The binder covered a largely hydrophobic surface on the peptidase S39 domain of replicase polyprotein P2AB from Southern cowpea mosaic virus, made up of a short helix, the strands and loops beside it, and an extended C-terminal tail. All structures were predicted, and all changes in binding were computed from them rather than measured.

Target sequence: ILGSTYSVVETGGEPKSLVAVKSGDSTLGFGARVYHEGMDVLMVPHHVWYNDKPHTALAKNGRSVDTEDWEVEAACADPRIDFVLVKVPTAVWAKLAVRSTKVLAPVHGTAVQTFGGQDSKQLFSGLGKAKALDNAWEFTHTAPTAKGWSGTPLYTRDGIVGMHTGYVDIGTSNRAINMHFIMSCLVSKMETLPPE

Starting minibinder, 91 residues: SKWEESAKILERQINKYEEKINLLKNAGLATEEEAKEKLEIAREARKEAKEVIENVKDPKEKDRKLRKLLREFNEKFRKAIKEVFENADKR

Here is the predicted structure of the unmutated complex.
């Protein structure tokens, strides 16, 4: 919800998995290094990853690494579930000092926290709650967000429950992708055969 | 027996696939036509498994063929789910 109150995030106070996607000094959006059932990827909105800027980088803690055409595990350009899961090389994560956070299913009423900031060295956070919906792939949330925060994860104490994608209209709840649903559809623990 | 275990694992994987395809259809992320197409992959896998079980006499060869079918099906499973997401915006 636009215009809600934010708290200032002191340097180093943001989650270790959070990363910004930047073009020059402009923040295009956010993503996170996540894992679920053996899949270790960058989750990020499709429109943030496939942007029209001439040069983009992942940034955290004053460090940046130019983006490259890294392998994509899955992608969807549909505005309702606008995501990409990117296999970022481990060396890139090491240069940025980014660690993964596990993905969990959202639970109705769970406290969630978002992080973000526009074109600045200052990050902000917002607190809110997740609200489950009847469909499997999205939920709404009341944590504050703003322009340029597309992709901000919905954090809980135990992990990430989704990814903020935007809002539709003034007065509408913010929307988030149920990343646990998405990743579970993709990676589902495949049974393996016993040795011969 | 080893082949019976392999057959059970394959059947469970086919069931999981069908559940996921139907879930994506019911969520509106796959069309009815796309879901029907993807579910044919499951039907064909069951038919192939049945043919191996009924027609291959040697238990070791039966197990080998069922293991091959499972590996092939798992590849189709992941590809099919990825395609549903990749094609969703074309609706």
């Amino acid at each position: 919800i636009l215009g809600s109150t934010y708290s200032v995030v002191e340097t180093g106070g943001e989650p270790k998995s959070l990363v910004a996607v930047k073009s020059g000094d402009s923040t295009l959006g956010f993503g996170a290094r996540v894992y679920h059932e053996g899949m270790d990827v960058l989750m990020v909105p499709h429109h943030v990853w496939y942007n029209d800027k001439p040069h983009t980088a992942l940034a955290k803690n004053g460090r940046s690494v130019d983006t490259e055409d890294w392998e994509v595990e899955a992608a969807c350009a549909d505005p309702r579930i606008d995501f990409v899961l990117v296999k970022v090389p481990t060396a890139v994560w090491a240069k940025l000092a980014v660690r993964s956070t596990k993905v969990l299913a959202p639970v109705h009423g769970t406290a969630v926290q978002t992080f973000g900031g526009q074109d600045s060295k200052q990050l902000f956070s917002g607190l809110g709650k997740a609200k489950a919906l009847d469909n499997a792939w999205e939920f709404t949330h009341t944590a504050p967000t703003a322009k340029g925060w597309s992709g901000t994860p919905l954090y809980t104490r135990d992990g990430i429950v989704g990814m903020h994608t935007g809002y539709v209209d003034i007065g509408t709840s913010n929307r988030a992708i149920n990343m646990h649903f998405i990743m579970s559809c993709l990676v589902s623990k495949m049974e393996t055969l016993p040795p011969e | 027996s080893k082949w019976e275990e392999s057959a059970k694992i394959l059947e469970r994987q086919i069931n999981k696939y069908e559940e996921k395809i139907n879930l994506l259809k019911n969520a509106g992320l796959a069309t009815e036509e796309e879901a029907k197409e993807k579910l044919e992959i499951a039907r064909e896998a069951r038919k192939e498994a049945k043919e191996v079980i009924e027609n291959v006499k040697d238990p070791k060869e039966k197990d080998r063929k069922l293991r091959k079918l499972l590996r092939e099906f798992n590849e189709k499973f992941r590809k099919a789910i990825k395609e549903v997401f990749e094609n969703a915006d074309k609706r």

The binder's first and third helices lay against this surface, assisted by the loop after helix 1. Each variant was made from, and compared with, the best design so far, termed the baseline. All mutations were in the binder.

Ala27Phe/Arg78Met/Ala88Tyr altered Ala27, whose backbone hydrogen-bonded to target Trp137, Arg78, which had no steady contact, and Ala88, which grazed target Cys76 and Asp78. Predicted affinity came out about even with the baseline, which was retained. Phe27 met target Asn135, Ala136 and Phe181, Met78 reached target Met190, and Tyr88 packed closer and hydrogen-bonded to target Arg80. The contacts did not explain why these additions brought no benefit.

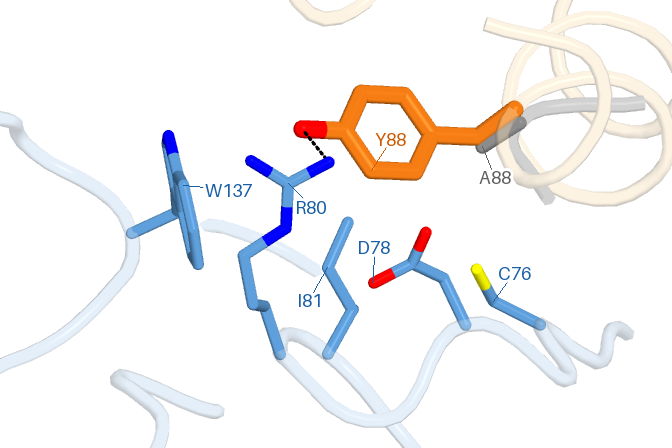
Ala88Tyr beside target Cys76, Asp78, Arg80 and Ile81, with the old side chain gray, the new one orange and target residues blue. Throughout, dashed lines are the polar contacts of just the one model drawn; the text goes by what most predictions agree on, which may be fewer bonds.

In Gly28Tyr/Leu29Ser/Arg67Phe, the loop glycine had brushed target Arg80 and the leucine had covered target Ile81 and Trp137. Arg67, in helix 3, had rested on target Leu193 and bonded to the backbone of target Pro194. The modelled grip was looser than before. Despite a backbone bond from Tyr28 to target Arg80, Ser29 scarcely reached the target and Phe67 lacked the arginine's hydrogen bond; either loss may have been responsible.

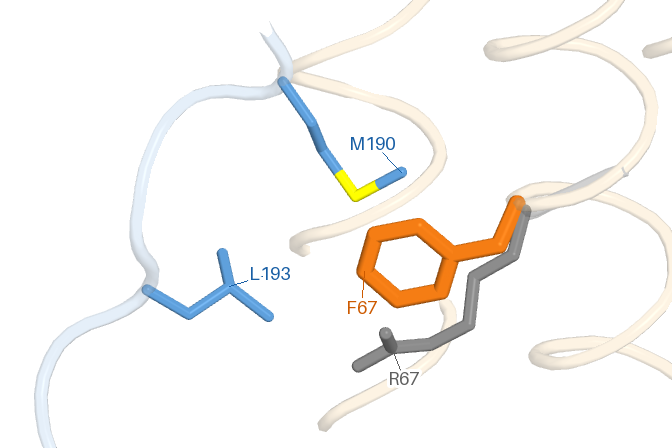
Arg67Phe near target Met190 and Leu193, with the old binder superposed on the new pose.

Asn74His/Asp89Ala changed two helix 3 residues, the first lying against target Met190 and the second against target Ala77 and Asp78. Judged against the baseline, it conferred greatly improved predicted binding and was carried forward. His74 added packing and a hydrogen bond to the backbone of target Ser188, while Ala89 kept its neighbours without placing a negative charge beside target Asp78. Both the added contact and the relief of repulsion plausibly helped.

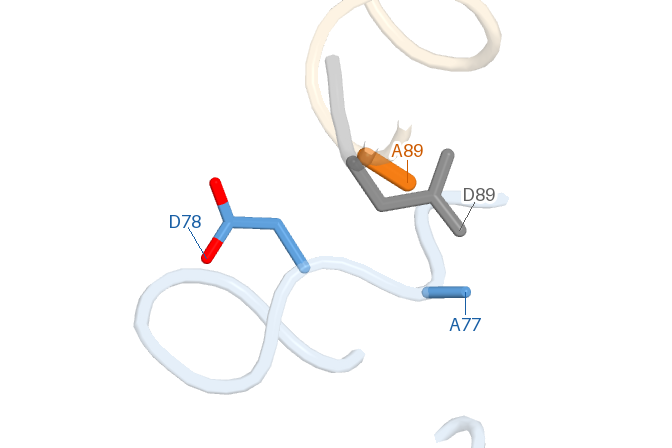
Asp89Ala beside target Ala77 and Asp78.

Ile9Asn/Leu70Gln/Ala88Asn put amides in place of Ile9, which touched target Glu191 and Leu193, Leu70, which touched target Met190 and Leu193, and Ala88, at the edge of target Cys76 and Asp78. As a result, predicted affinity was lost. Asn9 retained only target Leu193 and Gln70 only target Met190, although Asn88 bonded to target Asp78. Polar groups probably covered these partly hydrophobic surfaces less well.

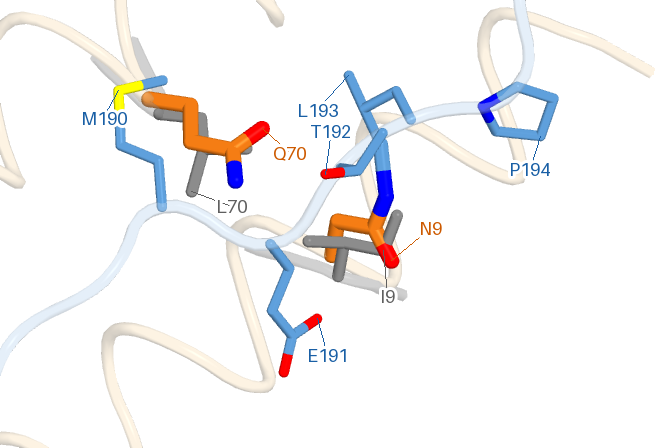
Ile9Asn and Leu70Gln along target Met190 to Pro194.

Ala27Tyr/Leu29Ile involved the end of helix 1, where Ala27 contacted target Trp137 and Phe181 and the nearby Leu29 spanned target Ile81 and Trp137. Its computed affinity came out far behind the baseline. Tyr27 packed broadly but lost the backbone bond to target Trp137, and Ile29 no longer reached that tryptophan. Since a variant with Phe27 had been tolerated, bulk alone seemed a less likely cause than the tyrosine hydroxyl or the altered branching at position 29.

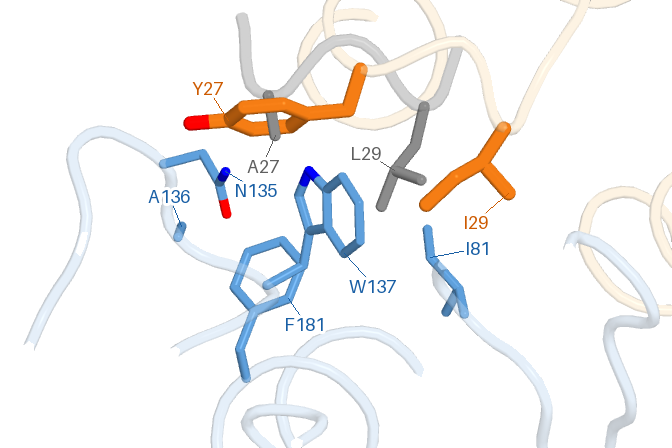
Ala27Tyr and Leu29Ile among target Ile81, Asn135, Ala136, Trp137 and Phe181.

Arg71Glu/Phe77Gln/Ala88Ile replaced, along helix 3, an arginine without a steady partner, a phenylalanine against target Ser188, and the alanine skimming target Cys76 and Asp78. The predicted grip was tighter, and this variant became the baseline. Ile88 settled against target Cys76, Asp78 and Ile81, Gln77 hydrogen-bonded to target Ser188, and binder Glu71 remained free. Fuller hydrophobic packing at position 88 was a likely contributor, though it was not tested alone.

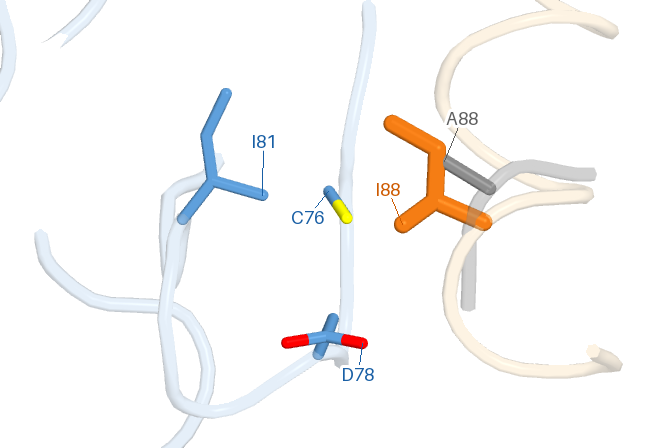
Ala88Ile beside target Cys76, Asp78 and Ile81.

Lys2Ala/Asp63Leu removed a lysine bonded to the backbone of target Pro195 and an aspartate with no lasting contact. Relative to the baseline, it conferred essentially no change in predicted binding and was not kept. Ala2 touched target Pro194, while Leu63 lay against target Glu196, which also formed a salt bridge with binder Arg67. These gains may have offset the hydrogen bonds lost.

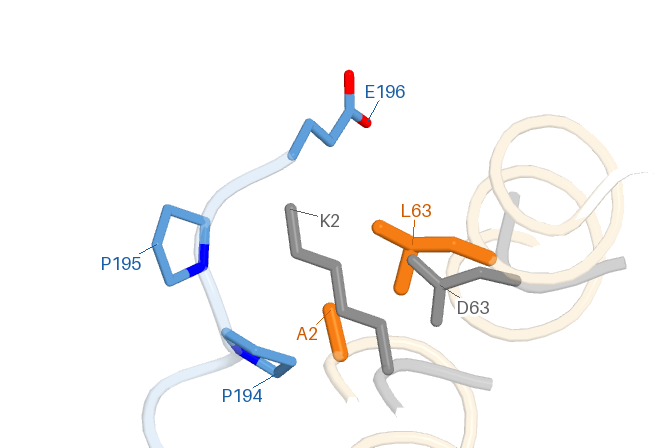
Lys2Ala and Asp63Leu around target Pro194, Pro195 and Glu196.

In Ile9Leu/Leu23Lys/Gln77Phe, Ile9 had lain on target Glu191 and Leu193 and Leu23 on target Phe181, while Gln77 had bonded to target Ser188. Modelled affinity was neither appreciably gained nor lost, and the baseline stood. Leu9 kept the same partners, Lys23 stayed on target Phe181 and bonded to target Ser184, and Phe77 met target Val187. The lysine's aliphatic stem apparently stood in for leucine, and the glutamine's bond seemed replaceable.

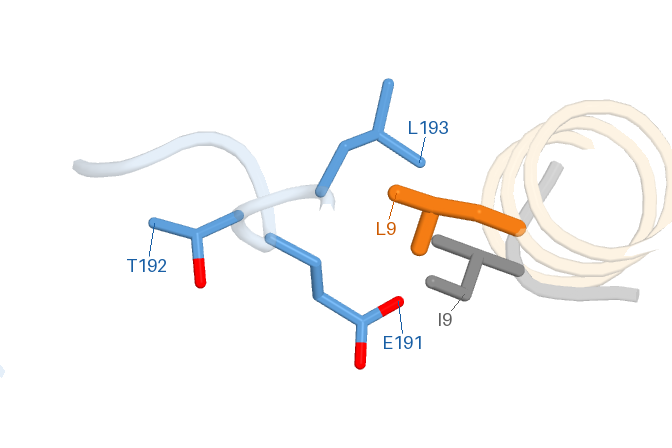
Ile9Leu next to target Glu191, Thr192 and Leu193.

Leu23Tyr/Arg67Tyr/Lys82Val replaced the leucine on target Phe181, the arginine engaging target Leu193, Pro194 and Glu196, and a lysine that touched target Glu73 and bonded to the backbone of target Val72. Set against the baseline, its predicted affinity came out behind. Tyr23 still met target Phe181, but Tyr67 kept only target Leu193 and Val82 made only glancing contact. The loss of two long, basic hydrogen-bond donors near acidic target residues was the probable cause.

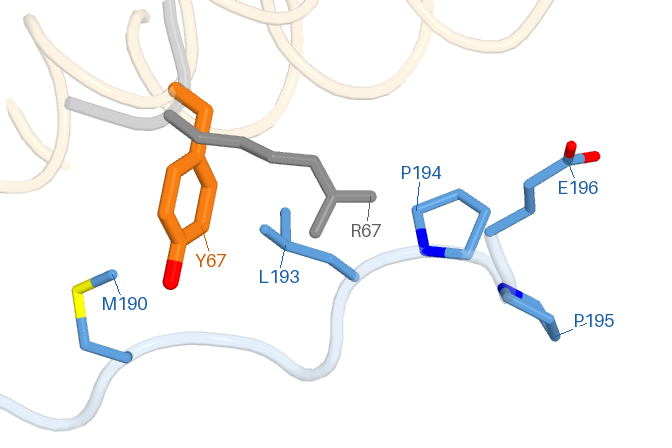
Arg67Tyr near target Met190 and Leu193 to Glu196.

Leu24Met/Lys82Leu/Ala89Lys changed the same lysine, together with Leu24, which rested on target Phe181 and Cys185, and Ala89, which adjoined target Ala77 and Asp78. The computed grip was far looser. Met24 retained only target Cys185 and Lys89 only target Ala77, while Leu82 traded its predecessor's contacts for target Ala74. Binder Leu29 and Ile88 both parted from target Ile81, suggesting that this end of the interface had been unseated.

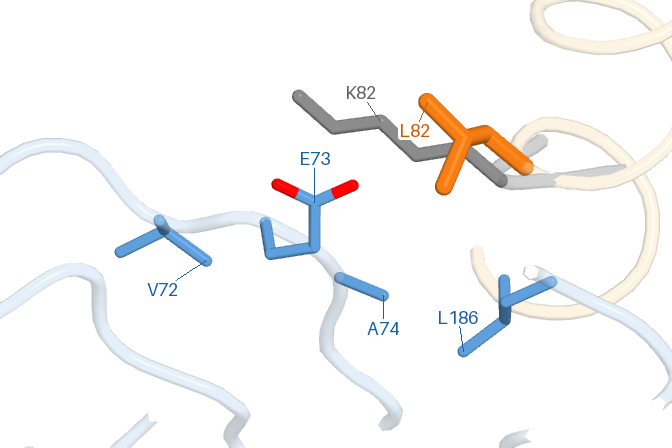
Lys82Leu beside target Val72, Glu73, Ala74 and Leu186.

Lys2His/His74Leu/Glu86Leu exchanged the lysine bonded to target Pro195, the histidine engaging target Ser188 and Met190, and a glutamate just reaching target Ala75. It conferred no clear change in predicted binding over the baseline and was set aside. His2 touched target Pro194, and Leu74 kept target Met190 but released the serine. Leu86 packed against target Ala75 with a bond between their backbones, which may have compensated.

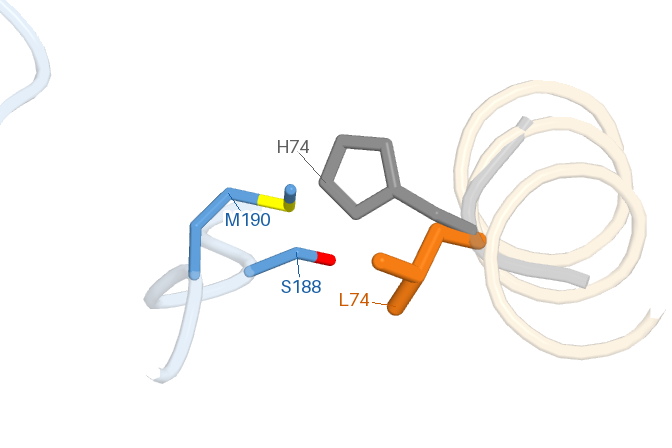
His74Leu beside target Ser188 and Met190.

Lys20Leu/Gln77Tyr/Ala89Lys replaced Lys20 of helix 1, which lay across target Cys185 and bonded to the backbone of target Val187, along with the glutamine at target Ser188 and the alanine at target Ala77 and Asp78. Predicted affinity fell as a result. Leu20 preserved the packing but could not form the bond, Tyr77 found no stable partner, and Lys89 lost target Asp78. The missing hydrogen bonds and the larger residue at position 89 could each have contributed.

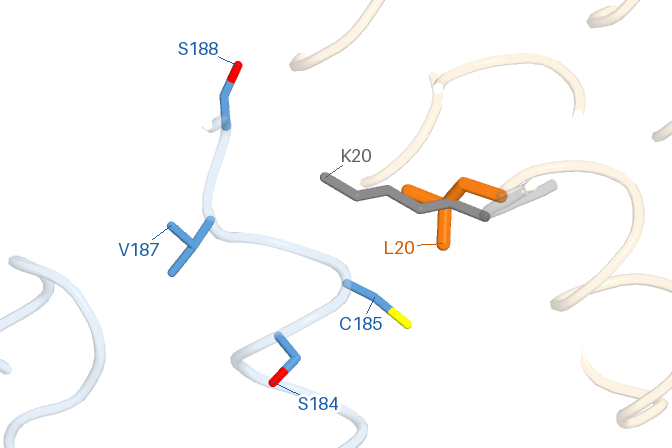
Lys20Leu near target Ser184, Cys185, Val187 and Ser188.

In Ile9Lys/Gln13Leu/Ile53Val, Ile9 had covered target Glu191 and Leu193, Gln13 had bonded to the backbone of target Lys189, and Ile53 in helix 2 had made no steady contact. Computed affinity came out roughly level with the baseline, which remained in place. Lys9 bonded to the backbone of target Thr192, while Leu13 and Val53 had no lasting partners. Position 9 thus appeared able to trade packing for a polar contact.

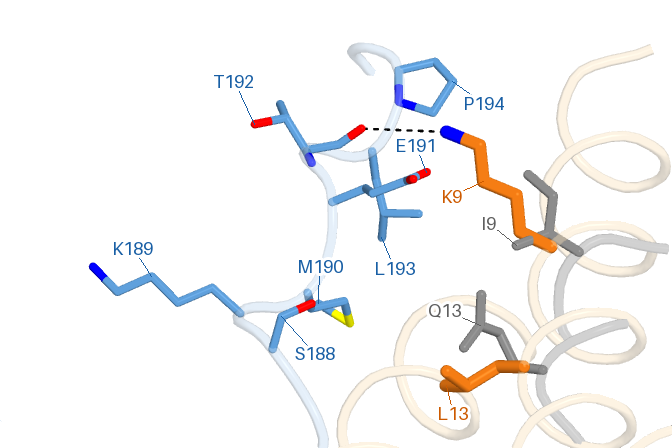
Ile9Lys and Gln13Leu along target Ser188 to Pro194.

Lys20His/Ala89Lys again altered the lysine at target Cys185 and Val187 and the alanine at target Ala77 and Asp78. The modelled grip was looser than before. His20 bonded to the backbones of target Ser184 and Cys185, and Lys89 kept both neighbours, so the local contacts offered little explanation. Losses elsewhere, including the bond from binder Ala27 to target Trp137, suggested a small shift in seating.

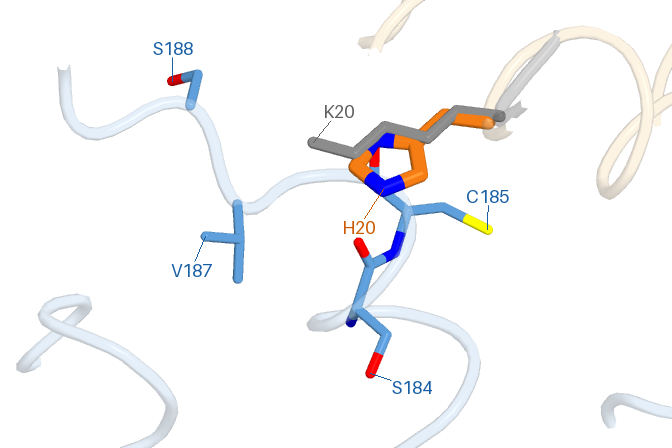
Lys20His near target Ser184, Cys185, Val187 and Ser188.

His74Asn/Ile88Pro replaced the histidine at target Ser188 and Met190 and the isoleucine against target Cys76, Asp78 and Ile81. Judged against the baseline, it conferred diminished predicted binding. Asn74 still bonded to the serine but no longer packed against it, and Pro88 kept the isoleucine's partners. Proline, which lacks a backbone amide hydrogen, may also have distorted the end of helix 3.

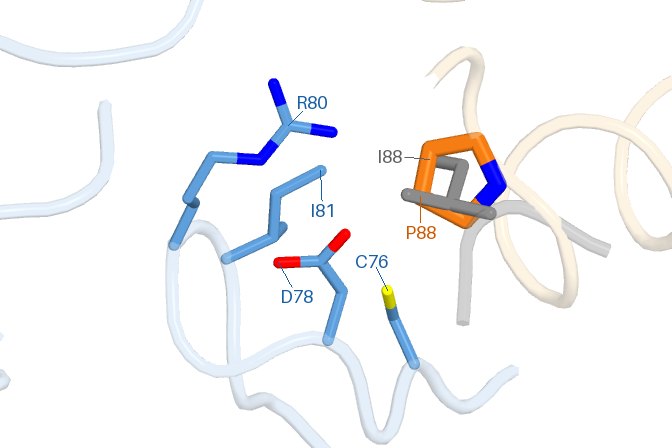
Ile88Pro beside target Cys76, Asp78, Arg80 and Ile81.

Ser6Val/Asp63Leu/Leu70Ala changed Ser6, which grazed target Leu193, Asp63, which had no steady partner, and Leu70, which rested on that same target leucine. A little predicted affinity was gained, and the variant became the baseline. Val6 met target Pro194, Leu63 met target Glu196, and Ala70 still reached target Leu193. Because Asp63Leu had earlier appeared in a neutral variant, the gain may have depended on the valine's packing or on a closer fit allowed by alanine.

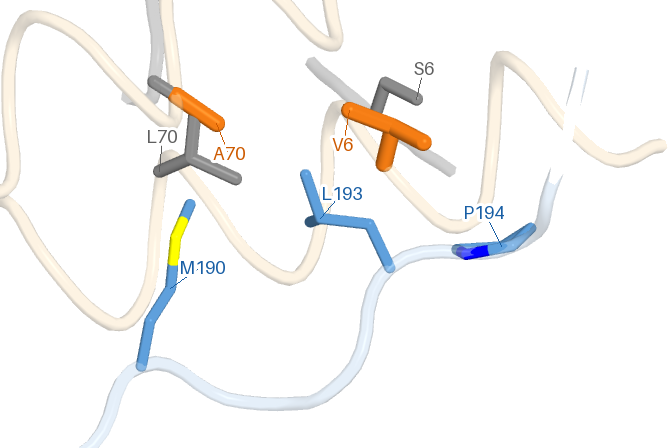
Leu70Ala and Ser6Val around target Met190, Leu193 and Pro194.

In Lys20Ile/Ile81Phe/Glu86Met, Lys20 had touched target Cys185 and bonded to the backbone of target Leu186, binder Ile81 had packed against that leucine, and Glu86 had skimmed target Ala75. Predicted affinity came out far behind the baseline. Ile20 and Phe81 both touched only target Cys185, and binder Leu23 and Ala27 left target Phe181. A poorer fit on the target helix probably outweighed the new backbone bond between Met86 and target Ala75.

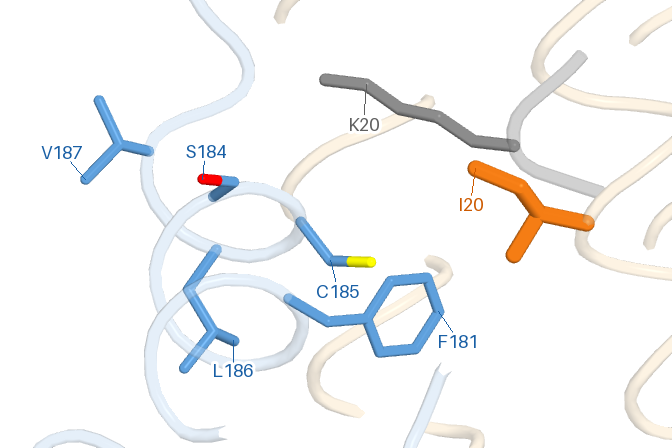
Lys20Ile near target Phe181 and Ser184 to Val187.

The best design overall carried Ser6Val/Asp63Leu/Leu70Ala/Arg71Glu/Asn74His/Phe77Gln/Ala88Ile/Asp89Ala and was predicted to bind far better than the starting design.

Final sequence: SKWEEVAKILERQINKYEEKINLLKNAGLATEEEAKEKLEIAREARKEAKEVIENVKDPKEKLRKLRKLAEEFHEKQRKAIKEVFENIAKR

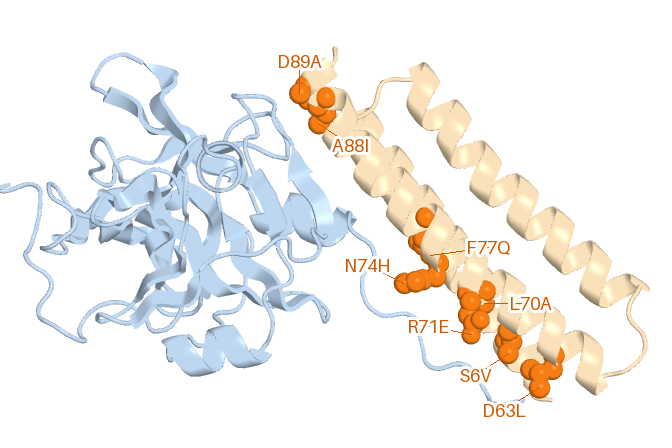
The whole final complex, with the target pale blue, the binder pale orange and side chains differing from the start as orange spheres.

Since mutations were always tested in groups, preferences at single positions remained inferences. The predictions favored a hydrophobic face over target Ile81, Trp137 and the helix around Phe181, supplied by binder Leu23, Leu24, Ala27, Leu29, Ile81 and the unvaried Phe85. Beside target Cys76 to Asp78, they favored a branched aliphatic residue at position 88 and a small, uncharged one at 89. Along the target's tail, they favored histidine at 74 and, slightly, nonpolar residues at 6, 63 and 70, while positions 2, 9 and 13 were more permissive.

The predictions also favored keeping binder Lys20, Arg67 and Lys82, long basic side chains that packed against the target while donating hydrogen bonds to its backbone. Every variant replacing one of these, or Leu29, was predicted to bind less well. The other choices to avoid, on the same grouped evidence, were aspartate or lysine at 89, asparagine or proline at 88, and tyrosine at 27 or 77.